# A nanobody against a helix-turn-helix protein

The target is a helix-turn-helix protein from Desulfovibrionaceae, or possibly one domain of it.

Target sequence: MINQTSDSAQAPFTAETIPTHFLRRAWMENIGLTNVKLAKRFDLTPARVSSIIRGGECPQKYIDILRKEYEMPEDLLPDRSIEKPGPKPKTK

Starting nanobody, numbered sequentially rather than by an antibody scheme: QLQLVESGGGLVQAGGSLRLSCTASGSSDLMGWFRQGPGKEREFVAVIAKESGDTYYVDSVKGRFTISRDNAKNTLYLQMNSLKSEDTAVYYCAAIDVRRVIYYYWGKGTRVTVSS

A model of the two together, with the target as the first chain:
């Protein structure tokens, strides 16, 4: 006997196997947002914007703009810059 | 409620070709194909964006499968060439909405069997 409730409650293979950058670009296209437009808004080159949108490091300030000004869905926001090895906070 | 109906599955010899179709009752931001092989989880195969026509494929099907879409007919296609026994699966059409949250609509699937 197949449990209908169990099947309908299962999460699909959501966006886990589709790269988030592809979904992000599709969303941008739907609202007419291009890398050139973002480059002007971010004061960056289109190539730098393309790197960010494809999953490169994204400084928090640009994530904030995407979220607040463009209302990009939370699941589609670029990841914040990966914390690099560097000076640790000084112990006081 | 978006409805998806797949067709075109069947039995084919290794090295052969099949073309799958999926007719949708409406439009969505993305459409794609997923598949579930025997004893396996459902996996991504290919996706196409409605506006740009951009495509993305899982590595195992690159160069062999071609996804395409006829927006006037709300119909999605998957041309499968050089089929291998590993391609045996139930193939599912999916429509994906990304406007507010990522949401999937699924068809019931069409079976593809590739014989040696």
């Amino acid at each position: 006997m197949i449990n209908q409730t169990s099947d309908s409650a299962q999460a699909p293979f959501t966006a886990e196997t589709i790269p988030t950058h592809f979904l992000r670009r599709a969303w941008m296209e739907n609202i007419g947002l291009t890398n050139v437009k973002l480059a002007k808004r971010f004061d960056l080159t289109p190539a730098r914007v393309s790197s960010i949108i494809r999953g490169g490091e994204c400084p928090q300030k640009y994530i904030d703009i995407l979220r607040k000004e463009y209302e990009m869905p939370e699941d589609l926001l670029p990841d914040r810059s990966i914390e690099k090895p560097g000076p640790k906070p000084k112990t006081k | 409620q978006l409805q998806l109906v797949e067709s075109g599955g069947g039995l084919v010899q290794a090295g052969g070709s099949l073309r799958l179709s999926c007719t949708a009752s409406g439009s969505s931001d993305l459409m794609g194909w997923f598949r579930q092989g025997p004893g396996k989880e459902r996996e991504f195969v290919a996706v196409i964006a409605k506006e740009s026509g951009d495509t993305y494929y899982v590595d195992s099907v690159k160069g062999r499968f071609t996804i395409s879409r006829d927006n006037a007919k709300n119909t999605l296609y998957l041309q499968m060439n050089s089929l291998k026994s590993e391609d045996t699966a139930v193939y599912y059409c999916a429509a994906i909405d990304v406007r507010r949250v990522i949401y999937y609509y699924w068809g019931k699937g069409t079976r593809v069997t590739v014989s040696s």

Nothing here was assayed; every structure and every effect on binding is a model's prediction.

## The surface around target I18 and F22

The first design combines V47→L, on the strand entering CDR2, with Y104→M in CDR3. Both original residues rest against target I18, and V47 also meets target F22. Predicted binding after the pair is reduced. No reliable pose emerges, so neither replacement can be singled out, and the starting nanobody remains the working design.

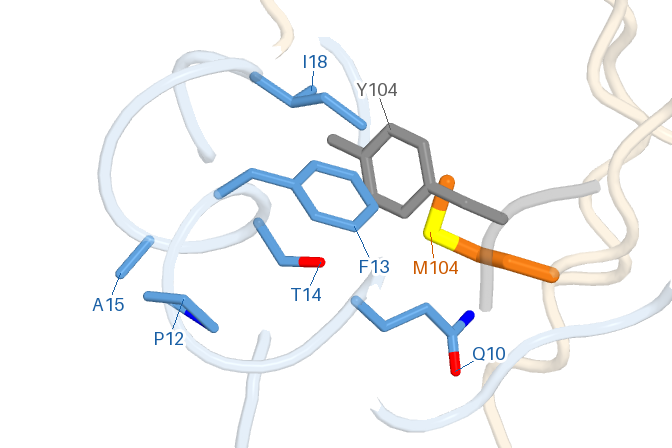
Y104→M, with the old side chain gray, the new one orange, and target residues including F13, T14 and I18 blue. Throughout, dashed lines are the polar contacts of just the one model drawn; a bond that most other predictions lack is treated as absent in the text.

The next design pairs D29→Y in CDR1 with V47→Y. D29 hydrogen-bonds to target N30, while V47 lies against target I18 and F22. From what the model says, the pair likely diminishes binding. The pose is again uncertain. Position 47 may have little spare room, though neither enlargement is tested alone.

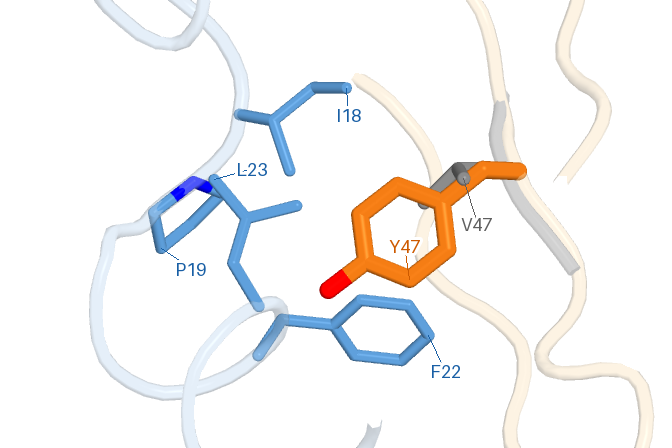
V47→Y laid onto the earlier pose, beside target I18, P19, F22 and L23.

## The loops facing target E29 and L76

E51→I changes a CDR2 glutamate that grazes target E29. Its computed effect is a probable improvement, and it enters the working design. The binder shifts, and isoleucine settles against target E29. The likely benefit is that a nonpolar surface replaces a negative charge near another negative charge.

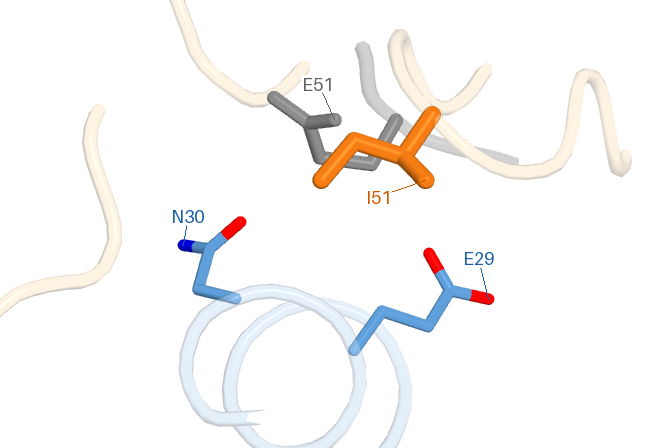
E51→I beside target E29 and N30.

V101→G removes a CDR3 side chain with no steady target contact. As a result, predicted affinity is gained, and the replacement is kept. Glycine only brushes target P73, but the pose adjusts: binder L30 and I102 reach target L23, and I102 also meets target D75. Glycine's backbone freedom may let these other residues seat more closely.

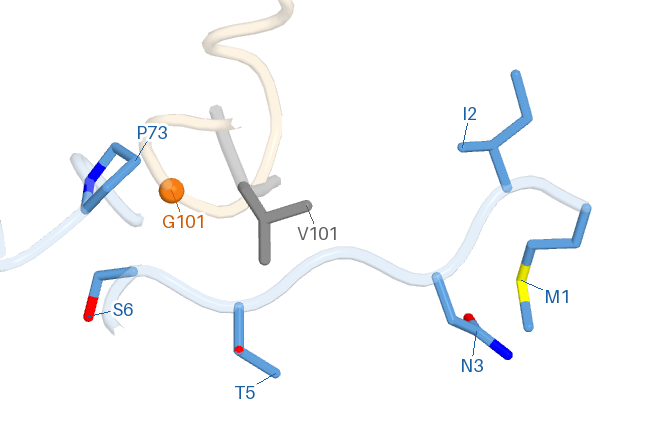
V101→G with target P73 and N-terminal residues including M1, I2 and N3.

I102→M alters the neighboring residue, which lies against target L23, D75 and L76. Modelled binding after this replacement is sharply reduced, so isoleucine stays. Methionine keeps the same partners, but binder I51 loses target N30, and binder V98 trades target L23 for A26. The branched shape of isoleucine may fit this patch better than a longer, flexible chain.

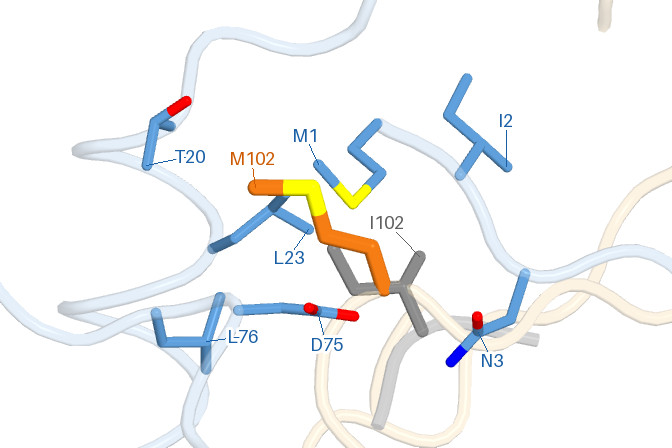
I102→M among target residues including L23, D75 and L76.

S52→R replaces a CDR2 serine that hydrogen-bonds to target E29 through both backbone and side chain. The model indicates that it likely diminishes binding, and serine is retained. Arginine forms a salt bridge with target E29, but the serine's bonds go, as do the contacts of binder L30 with target L23 and binder I51 with target N30. The charge pair apparently does not repay those losses.

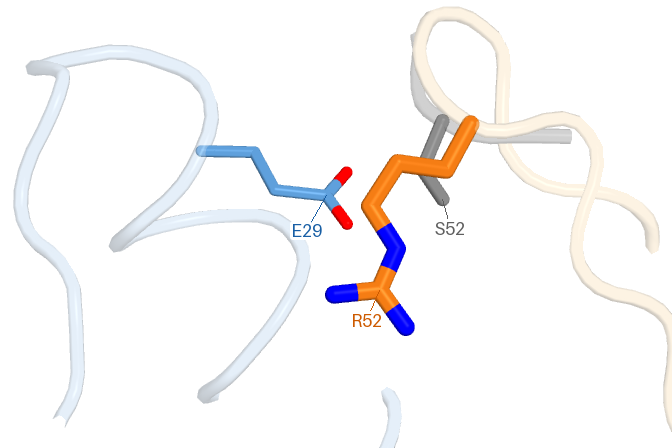
S52→R beside target E29.

## The target's F22 helix and the loop before it

A49→L in CDR2 comes with Y103→R in CDR3. A49 touches target F22, while Y103 skims target N3, Q4 and T5. The predicted effect is a probable wash, and neither is kept. Leucine spans target F22, R25 and A26, and arginine grazes target S8. Binder D54 loses target F22, which may offset the added packing.

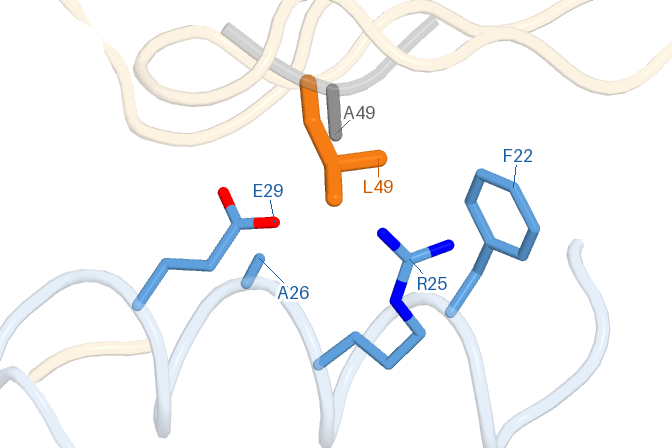
A49→L with target F22, R25, A26 and E29.

Y104→N exchanges the ring lying on target I18 for a small amide. Affinity is lost in the prediction, so tyrosine stays. In a shifted pose, asparagine only brushes target A9, Q10 and A11. In the binder's framework, F34 leaves target I18 and F44 loses its backbone hydrogen bond to target E16. Tyrosine plausibly helps hold this target loop against the framework.

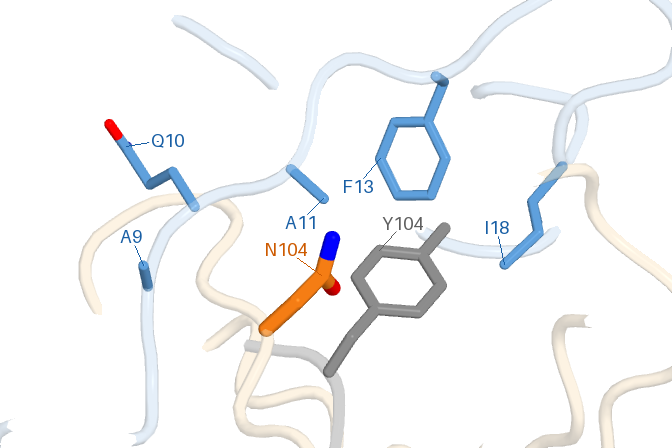
Y104→N with target A9, Q10, A11, F13 and I18.

D54→G in CDR2 accompanies D97→P in CDR3. D54 touches target F22 and sits near the like charge of target E29; D97 has no steady partner. Computed binding after the pair is reduced, and both are dropped. Glycine scarcely reaches target F22, proline gains no contact, and binder V98 loses target L23. Either lost packing or a constrained loop could be responsible.

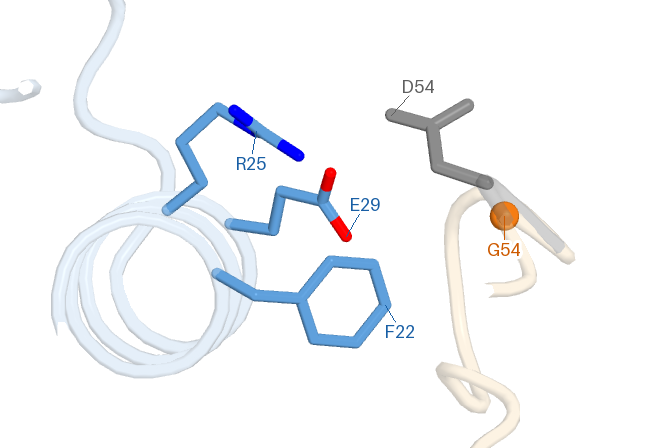
D54→G with target F22, R25 and E29.

I51→T and Y104→F change residues that rest, respectively, on target E29 and N30 and on target I18. According to the model, they likely diminish binding greatly, and neither is kept. The pose moves: threonine hydrogen-bonds to target E29 but leaves N30, binder S52 loses a hydrogen bond to target E29, and phenylalanine only grazes target Q4 and I18. Both sites are disturbed, so the cost cannot be apportioned.

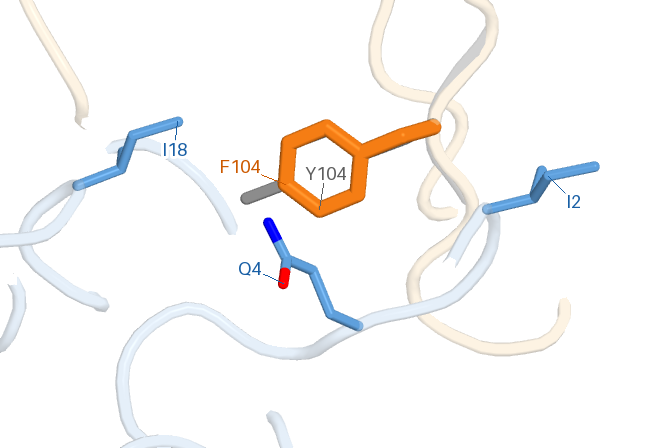
Y104→F with target I2, Q4 and I18, the old binder laid onto the new pose.

R99→N joins Y104→D, both in CDR3. R99 lightly touches target W27, N30 and P73, and Y104 covers target I18. The modelled effect is a probable impairment, leaving the working design unchanged. Asparagine hydrogen-bonds to target N30 and aspartate to target T14, but the binder shifts and its F44 loses the backbone bond to target E16. New polar bonds seem a poor substitute for the ring's packing.

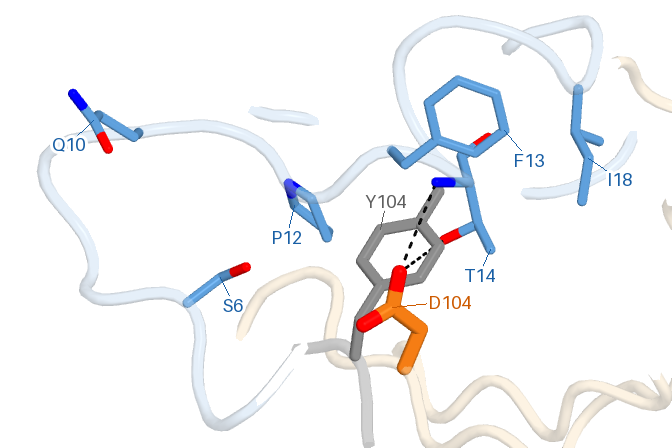
Y104→D among target residues including P12, F13, T14 and I18.

## CDR2 along target R25, E29 and N30

I51→H puts a polar ring where isoleucine meets target E29 and N30. As a result, predicted affinity is lost, and isoleucine remains. Histidine keeps target E29 but not N30, and the backbone bond between binder F44 and target E16 disappears. An aliphatic side chain appears better suited to spanning both helix residues.

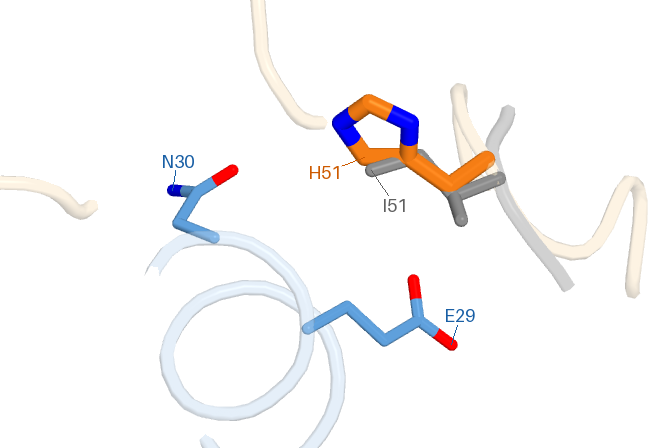
I51→H beside target E29 and N30.

A49→W greatly enlarges a side chain touching target F22. Predicted binding afterward is essentially unchanged, and alanine stays. Tryptophan covers target F22, R25, A26 and E29 and hydrogen-bonds to the F22 backbone. However, the pose shifts, separating binder L30 from target L23 and costing binder F44 its bond to target E16 and its packing against T17. As with leucine here, local gains seem to be cancelled elsewhere.

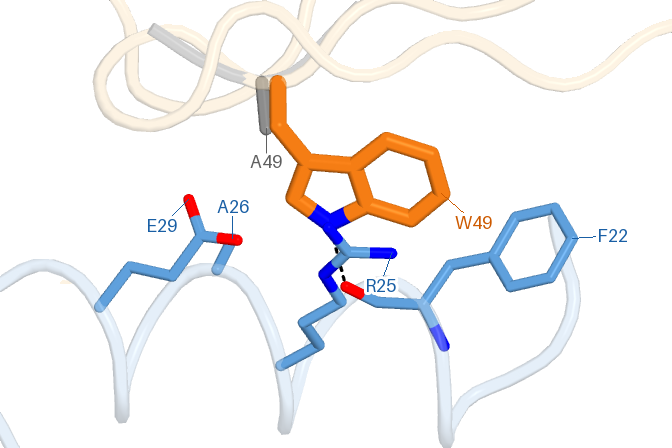
A49→W with target F22, R25, A26 and E29.

D54→S neutralizes the residue lying on target F22 near target E29. From what the model says, it likely has no effect on binding, and it is not adopted. Serine preserves the packing and removes the like-charge pairing, suggesting that this repulsion costs little.

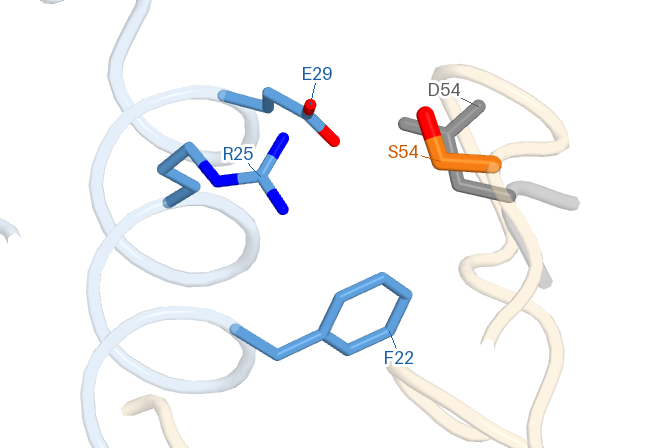
D54→S with target F22, R25 and E29.

## The loops around target W27, N30 and L76

R99→L and R100→T replace adjacent CDR3 arginines. Both brush target P73, and R99 also skims target W27 and N30. The computed effect is a probable improvement, and both enter the working design. The backbone of L99 now hydrogen-bonds to target W27, while threonine remains barely in contact with target P73. The new bond or the removal of poorly paired charges may help, but neither replacement is tested alone.

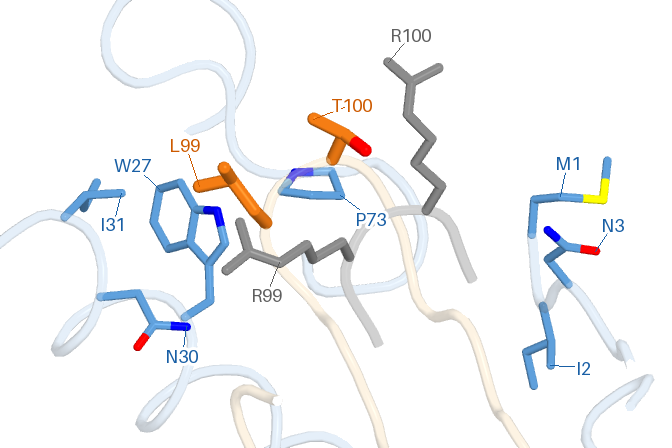
R99→L and R100→T near target residues including W27, N30, I31 and P73.

I102→Q places an amide where isoleucine contacts target L23, D75 and L76. As a result, much predicted affinity is lost, and the replacement is dropped. Glutamine retains only target L76. The pose shifts, binder L30 and V98 leave target L23, and binder L99 loses its bond to target W27. Taken with methionine, this suggests that both shape and nonpolar character matter here.

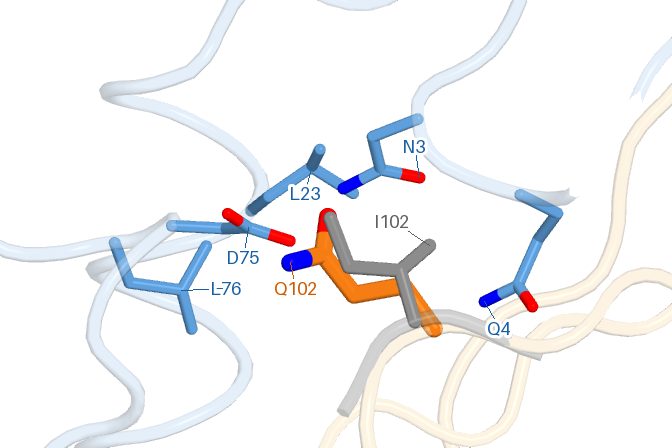
I102→Q near target L23, D75 and L76, the old binder laid onto the new pose.

I51→N is paired with Y103→H. I51 rests on target E29 and N30, whereas Y103 has no steady contact. Modelled binding after the pair is reduced, and neither is kept. In the shifted pose, asparagine merely grazes target E29 and histidine finds no partner. Lost packing at position 51 is the likelier cause, although it is not isolated.

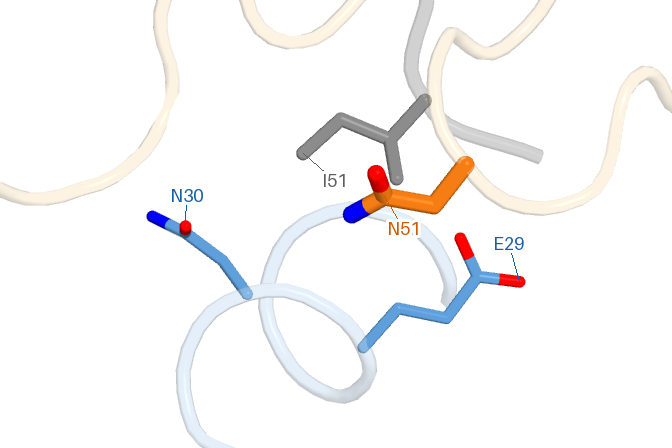
I51→N beside target E29 and N30.

## The interface as a whole

The best design carries E51→I, R99→L, R100→T and V101→G. It is predicted to bind far better than the starting nanobody, with a confidently modelled interface.

Final sequence: QLQLVESGGGLVQAGGSLRLSCTASGSSDLMGWFRQGPGKEREFVAVIAKISGDTYYVDSVKGRFTISRDNAKNTLYLQMNSLKSEDTAVYYCAAIDVLTGIYYYWGKGTRVTVSS

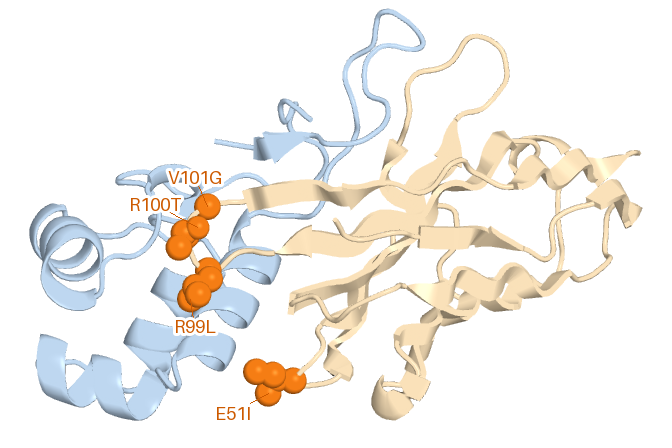
The final complex, with the target pale blue, the binder pale orange, and side chains that differ from the start as orange spheres.

The predictions favor a largely nonpolar binder face over target I18 and F22, supplied by L30, F34, F44, V47, Y56, I96 and Y104. Hydrogen bonds border it, joining binder D29, F44, S52 and L99 to target N30, E16, E29 and W27, respectively. They favor isoleucine at binder position 102, against target L23, D75 and L76, and at position 51, against target E29 and N30. Serine suits binder position 52, glycine suits 101, and leucine with threonine is preferred to the arginines at 99 and 100.

On the binder, extra bulk at 49 and serine at 54 appear tolerated without benefit. The predictions disfavor polar or acidic residues at 51, methionine or glutamine at 102, replacing the tyrosine at 104 and, less certainly, enlarging 47. A new salt bridge or hydrogen bond is not expected to help when it displaces the contacts already holding the complex together.